Scientist: What surface of the target does this binder cover?

Colleague: The target is Peptidase E from Bacteroidota. A 63-residue minibinder lays two helices across a face made mostly of strands, where hydrophobic side chains are bordered by charged ones. The structures are models, so every effect on binding is a prediction, not a measurement.

Scientist: The target sequence is: MIKALFFSLWFIFHPVHVTLTSIDYIADSNSLNVFVKMYFDDFLLDMNMLMNDTSGKDISTEDQKSRDIIENYLNSKLLLRVNKKLITGKLNDFVIVDNEVKLNFGYSEVRKPEIISVKNLIMTELYPDQSNLIIIKINEFEEGIKLTSDNTEQILKIK

And the starting binder is: MKKIRRRARKLVRLYFEDDSLASPESRERFAQSVAEALAEAYGVDNIEELRELVVELIEEEYA

Here is the predicted structure of the unmutated complex.
Amino acid sequence: MIKALFFSLWFIFHPVHVTLTSIDYIADSNSLNVFVKMYFDDFLLDMNMLMNDTSGKDISTEDQKSRDIIENYLNSKLLLRVNKKLITGKLNDFVIVDNEVKLNFGYSEVRKPEIISVKNLIMTELYPDQSNLIIIKINEFEEGIKLTSDNTEQILKIK
Amino acid sequence: MKKIRRRARKLVRLYFEDDSLASPESRERFAQSVAEALAEAYGVDNIEELRELVVELIEEEYA
């Protein structure tokens, strides 16, 4: 009886630690469009951990301040190298609804990718069981990958 | 649509290995999330159609 109760509570309180990212190359504009979806409470925890040296507490009092924080967070946690060059993204838009945050991130002046390196550190220090699922679409190249706290980076050769 | 189905199945199988889709609530949230990511990657407007596809693929893995 006691074992069954603890087992049941474990299933109820064992949250799913997953993010979804899509990376889409737009050849006409030499840009990458990146979409990220994560749970808002997990994002706040991970962002606060990243910023522990600043003692920052008010992350969403102003739209521009929140945009700068999110932009810096994603550039620190999602590291993209195209043709061996690290690229830096700009936040195009974000939406927070219920416990979800969805981000649209853009990278400009990206030449046709022949090699892409994806390093995803989102929540990997926070959760040992984090799964970062990533869809990659570059012209005819299409792939789905899973990065984890034990395997944070993958290099893909685009054919 | 065949390319999208193949990609969706890959993501379902990758996440299914963790047994994280046991509860109906986790399946619904995962299916919605994958659908939104696929819609962004493939420029699809009908997210509900993609969500239904992902639910179907999850059910196939548990069959």
């Amino acid at each position: 009886m006691i074992k069954a109760l603890f087992f049941s509570l474990w299933f109820i309180f064992h949250p799913v630690h997953v993010t979804l990212t899509s990376i889409d190359y737009i050849a006409d504009s030499n840009s990458l469009n990146v979409f990220v979806k994560m749970y808002f409470d997990d994002f706040l925890l991970d962002m606060n951990m990243l910023m522990n040296d600043t003692s920052g507490k008010d992350i969403s009092t102003e739209d521009q301040k929140s945009r700068d924080i999110i932009e810096n967070y994603l550039n620190s946690k999602l590291l993209l190298r195209v043709n061996k060059k690290l690229i830096t993204g700009k936040l195009n838009d974000f939406v927070i609804v219920d416990n979800e945050v969805k981000l649209n991130f853009g990278y400009s002046e990206v030449r046709k990718p022949e090699i892409i390196s994806v390093k995803n550190l989102i929540m990997t220090e926070l959760y040992p069981d984090q799964s970062n699922l990533i869809i990659i679409k570059i012209n005819e190249f299409e792939e789905g990958i899973k990065l984890t706290s034990d395997n944070t980076e993958q290099i893909l050769k685009i054919k | 649509m065949k390319k999208i189905r193949r990609r969706a199945r890959k993501l379902v199988r990758l996440y299914f290995e963790d047994d994280s889709l046991a509860s109906p609530e986790s399946r619904e949230r995962f299916a919605q999330s994958v659908a939104e990511a696929l819609a962004e990657a493939y420029g699809v407007d009908n997210i509900e159609e993609l969500r239904e596809l992902v639910v179907e693929l999850i059910e196939e893995e548990y069959a």

Is K10W worth pursuing for binding?

Colleague: No, it is predicted to bind far worse. Binder Lys10, in the first helix, forms a salt bridge with target Glu143 and a hydrogen bond to the Gly144 backbone. Tryptophan is bulky and uncharged, which may explain why no reliable pose emerges.

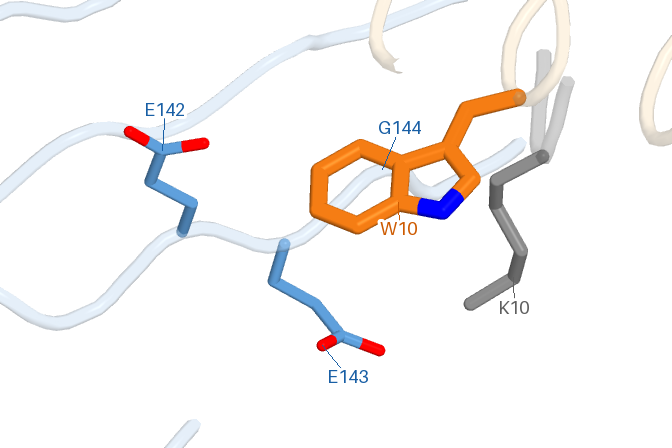
K10W beside target Glu142, Glu143 and Gly144, with the old side chain gray, the new one orange and target residues blue. These views use one predicted model apiece and draw its polar contacts as dashes; the text goes by what most predictions agree on, which may be fewer bonds.

Scientist: If we swap in L14F+E36Y, does the binder hold on any differently?

Colleague: Yes, its predicted hold is much weaker. Binder Leu14 rests against target Ile145 and Lys146, while Glu36, in the second helix, pairs with target Lys37 and Lys102. The rings add bulk and remove a charge, but with the pose uncertain, neither can be blamed alone.

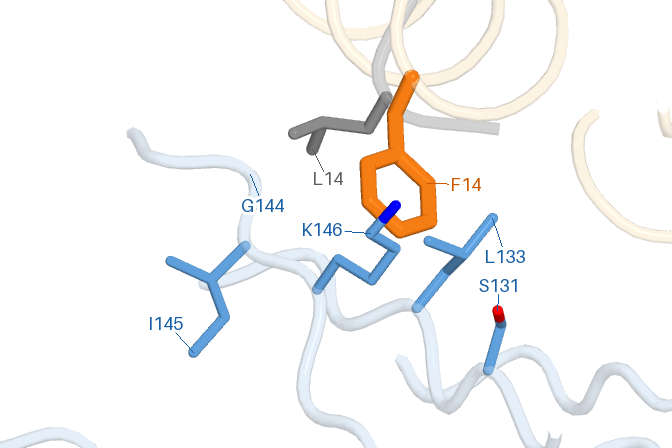
L14F, laid onto the earlier design's pose, near target Leu133, Ile145 and Lys146.

Scientist: Can E36R out-bind the current lead, our starting design?

Colleague: No, it falls far short in the predictions, without a convincing pose. Arginine brings positive charge to the target lysines that glutamate attracted, so repulsion is a likely cause.

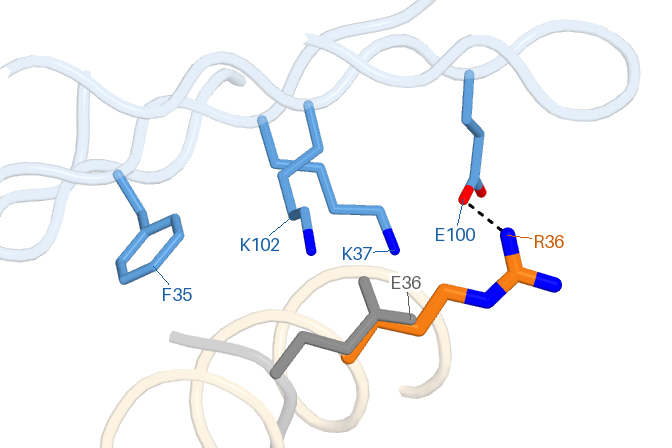
E36R with target Phe35, Lys37, Glu100 and Lys102.

Scientist: Is V34D+E40K worth pursuing?

Colleague: No, predicted binding drops sharply, and the placement becomes unclear. Binder Val34 touches target Leu20, an unfavorable neighbor for a charged aspartate. Binder Glu40 lies against target Phe35 and hydrogen-bonds to Asn104, and lysine reverses its charge. Either substitution could be responsible.

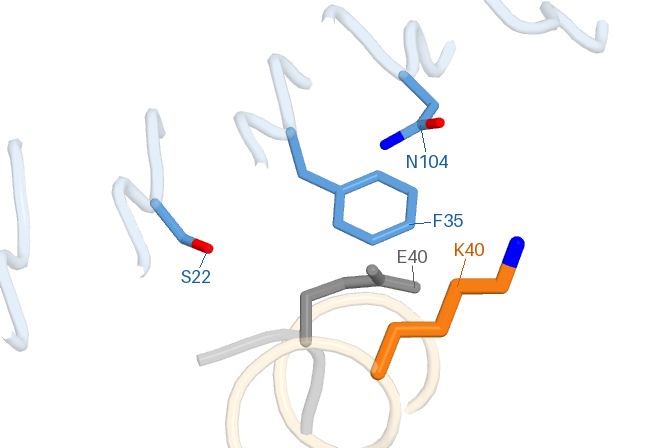
E40K near target Ser22, Phe35 and Asn104.

Scientist: Does swapping in A41G change the hold?

Colleague: Yes, the modelled hold weakens greatly, leaving no dependable pose. Binder Ala41 only grazes target Ser22, Asp24, Ile135 and Lys137, so contacts explain little. Glycine's flexibility may destabilize the second helix.

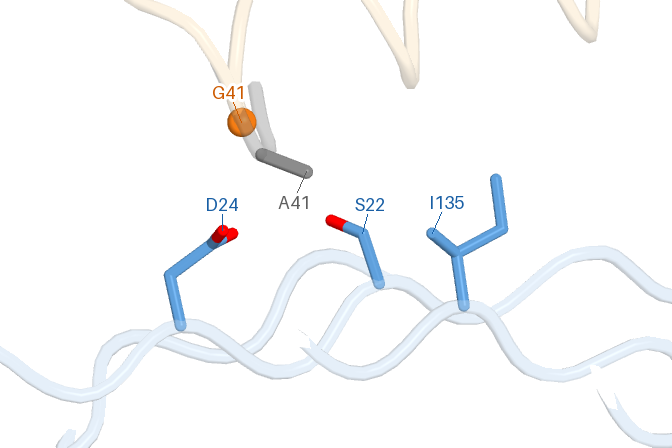
A41G near target Ser22, Asp24 and Ile135.

Scientist: Can S33D beat the current lead?

Colleague: No, it is predicted to fall well behind, again with no settled pose. Binder Ser33 sits against target Leu20 and hydrogen-bonds to Lys37. Aspartate could pair with that lysine, but burying its charge beside the leucine probably costs more.

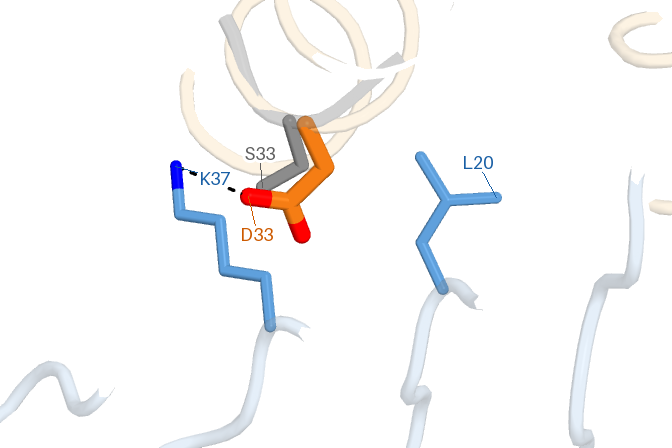
S33D with target Leu20 and Lys37.

Scientist: Is E36D worth pursuing?

Colleague: Yes, it is predicted to bind better and becomes the current lead. Aspartate keeps the salt bridges to target Lys37 and Lys102 and the contact with Phe35, though it is still near Glu100. Binder Phe30 now reaches target Val18, and binder Arg29 and Ala41 gain backbone hydrogen bonds, while Lys3 loses its salt bridge to target Glu140. The shorter acid may let the helix settle more snugly.

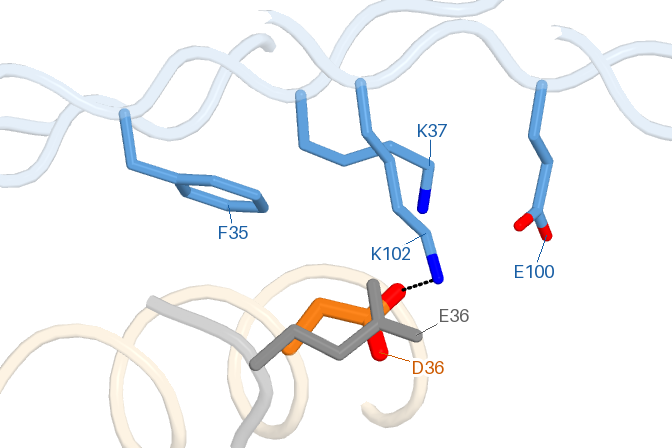
E36D with target Phe35, Lys37, Glu100 and Lys102.

Scientist: If we swap in E40Y, does the hold change?

Colleague: Yes, it loosens in the predictions, so Glu40 stays. Tyrosine preserves the contacts with target Phe35 and Asn104 and adds a hydrogen bond to Asn33. The contacts don't explain the decline, and a busier interface is not necessarily a better one.

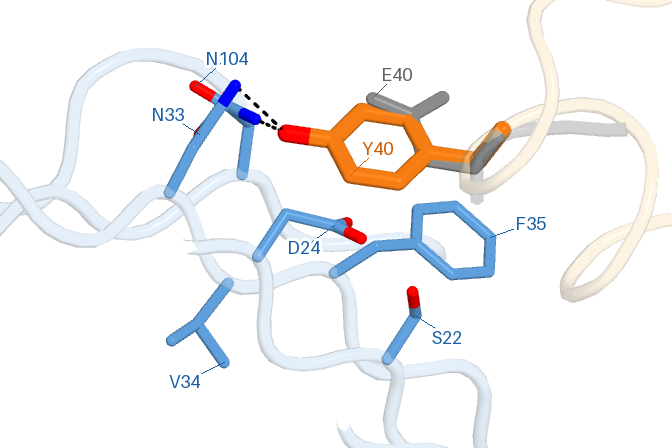
E40Y near target Asn33, Phe35 and Asn104.

Scientist: Can K3R+R7M out-bind the current lead?

Colleague: Yes, by a large predicted margin, and both substitutions carry forward. Binder Arg3 keeps the lysine's salt bridge to target Glu142, although it approaches the like-charged Lys137. Binder Met7 gives up arginine's hydrogen bond to the Glu142 backbone, but lies along target Ile135, Glu142, Glu143 and Gly144. Binder Ala41 also meets Ile135, while Lys10 trades its hydrogen bond to target Gly144 for packing. Better nonpolar coverage is a plausible reason, though this round cannot separate the two substitutions.

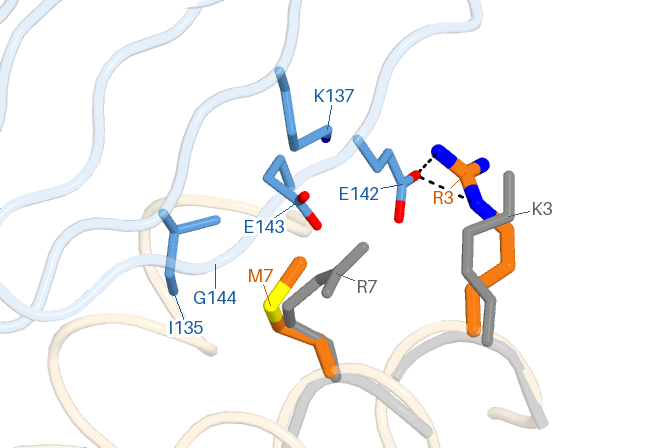
K3R+R7M near target Ile135, Lys137, Glu142, Glu143 and Gly144.

Scientist: Is F16L worth pursuing?

Colleague: Yes, computed binding improves, making this the current lead. Neither side chain at binder position 16 touches the target consistently. Elsewhere, binder Phe30 reaches target Val16, and binder Asp19 hydrogen-bonds to target Ser131, though it also nears Asp129. The effect is presumably indirect, perhaps through how the helices sit together.

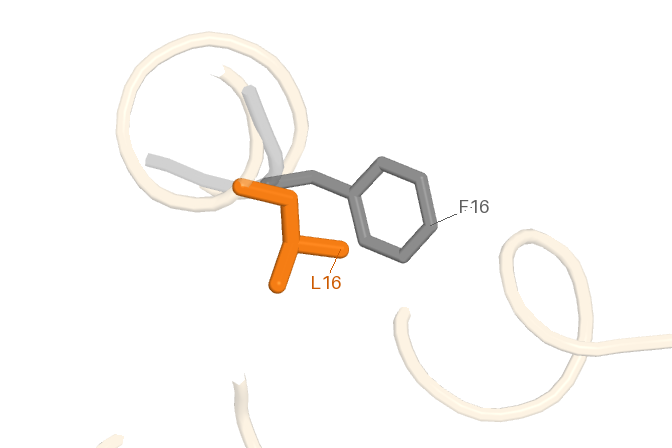
F16L, with no target residue close enough to be drawn.

Scientist: With L14Y swapped in, does the binder hold on differently?

Colleague: Yes, it is expected to lose some hold, so Leu14 stays. Tyrosine keeps leucine's contacts with target Ile145 and Lys146, reaches Leu133 and hydrogen-bonds to the Gly144 backbone. However, binder Tyr15 and Asp19 both lose touch with target Ser131. The ring may be displacing its neighbors.

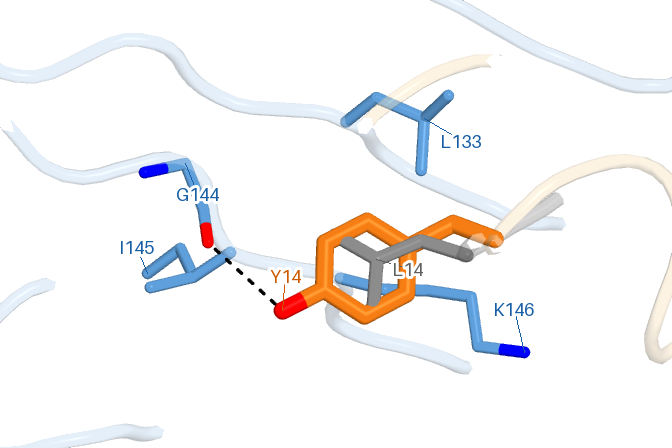
L14Y with target Leu133, Gly144, Ile145 and Lys146.

Scientist: Can E40Q outdo the current lead?

Colleague: No, the prediction is about a tie, and we keep glutamate. In the current lead, binder Glu40 hydrogen-bonds to target Asn33 and Asn104. Glutamine only lies against Phe35, suggesting that those bonds and the charge contribute little.

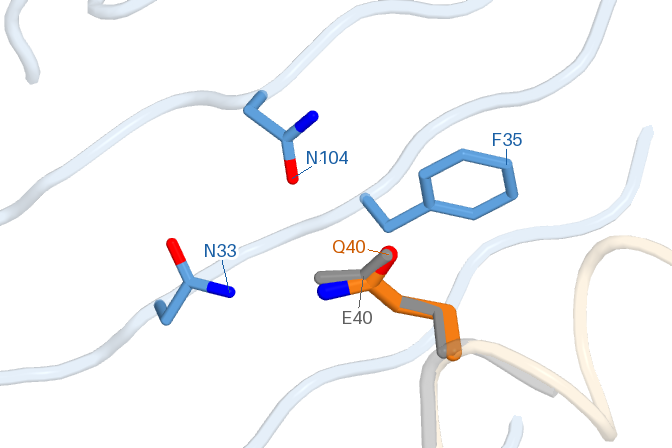
E40Q with target Asn33, Phe35 and Asn104.

Scientist: Is R3K worth pursuing?

Colleague: Not for binding, which is predicted to be about unchanged, so Arg3 remains. Lysine keeps the salt bridge to target Glu142 and avoids Lys137. Since undoing K3R costs essentially nothing, R7M probably supplied that pair's gain.

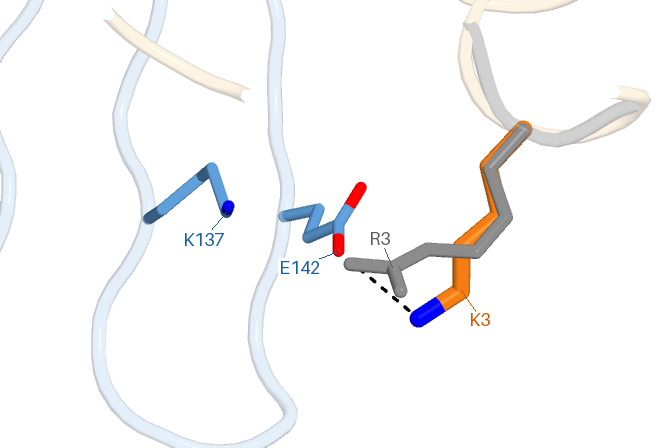
R3K with target Lys137 and Glu142.

Scientist: Does swapping in R29K alter the hold?

Colleague: Not really, the modelled hold is much the same, and Arg29 stays. Both binder side chains rest on target Tyr39, and the backbone hydrogen bond survives. Lysine also touches target Val16, to no evident benefit.

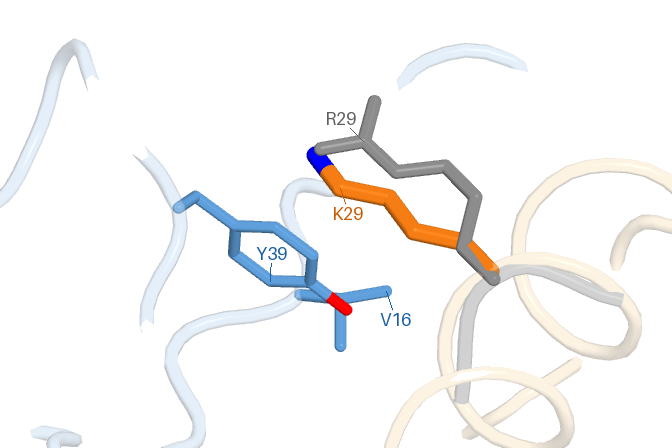
R29K with target Val16 and Tyr39.

Scientist: Can K10R out-bind the current lead?

Colleague: No, they are roughly level in the predictions, so we keep Lys10. Arginine retains the salt bridge to target Glu143 and restores the hydrogen bond to the Gly144 backbone. Either positive side chain seems to serve.

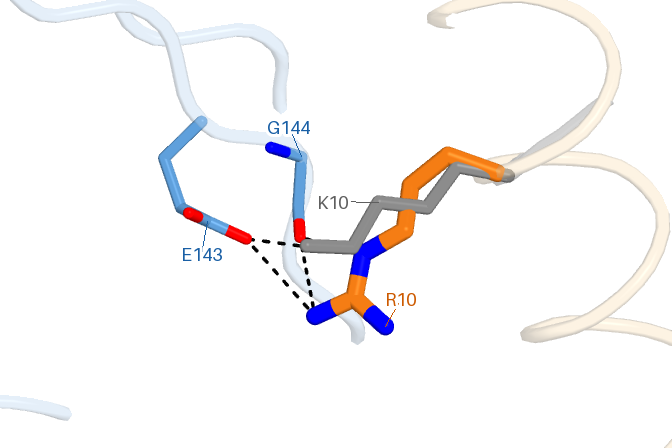
K10R with target Glu143 and Gly144.

Scientist: Is D19N+D45E worth pursuing?

Colleague: Not for binding, as the prediction hardly moves, and neither is kept. Both sit in binder loops. Asn19 preserves the hydrogen bond to target Ser131 and removes the like-charge pairing with Asp129, while position 45 has no lasting target contact either way. Binder Arg29 stops packing against target Tyr39, so small effects could be cancelling.

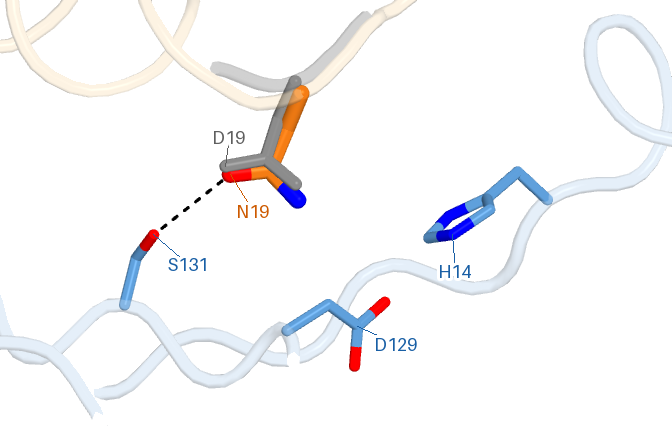
D19N near target His14, Asp129 and Ser131.

Scientist: If we swap in D36S+Y42V, is the hold any different?

Colleague: Yes, it is predicted to be far weaker, so the current lead stands. Binder Ser36 still touches target Phe35 but loses the salt bridges to Lys37 and Lys102. Binder Val42 loses tyrosine's packing against target Lys137 and Glu142, and its hydrogen bond to Glu142. Both losses could matter, and their shares are unknown.

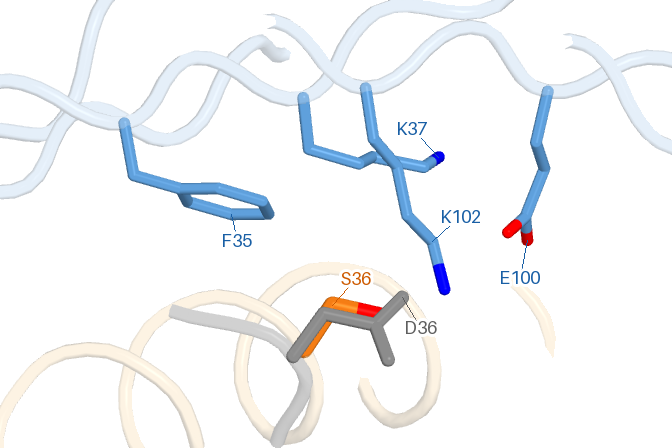
D36S with target Phe35, Lys37, Glu100 and Lys102.

Scientist: Which design is best overall?

Colleague: The one carrying K3R+R7M+F16L+E36D, predicted to bind far better than the start, with a confidently modelled interface. Its sequence is: MKRIRRMARKLVRLYLEDDSLASPESRERFAQSVADALAEAYGVDNIEELRELVVELIEEEYA

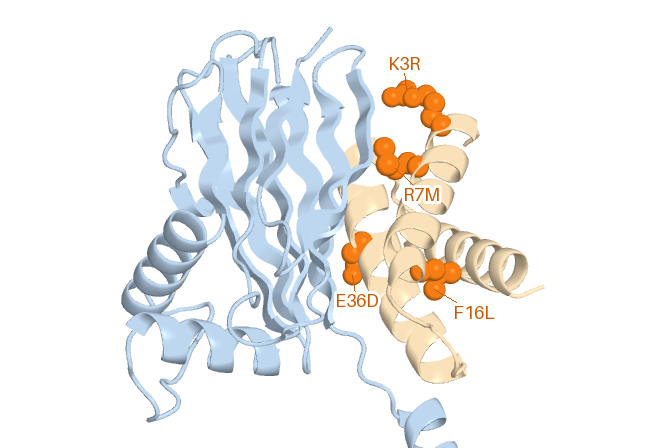
The final complex, with the target pale blue, the binder pale orange and side chains that differ from the start as orange spheres.

Scientist: So what does this target want from a binder?

Colleague: The predictions favor nonpolar coverage of its strands, with matching charges around the edge. That means methionine at binder position 7 against target Ile135, and leucine at 14 against Ile145. Binder Leu11, Tyr15, Phe30, Val34, Ala37 and Tyr42 complete the modelled packing, though none was varied alone. Away from the interface, leucine is preferred to phenylalanine at 16.

They also favor a short acid at binder position 36 for target Lys37 and Lys102, serine at 33 and alanine at 41. Lysine or arginine suits binder positions 3, 10 and 29, and glutamate or glutamine suits 40.

In the binder, they argue against tryptophan at 10, tyrosine at 14 or 40, aspartate at 33, arginine at 36, glycine at 41, and shedding the acid at 36 together with the ring at 42.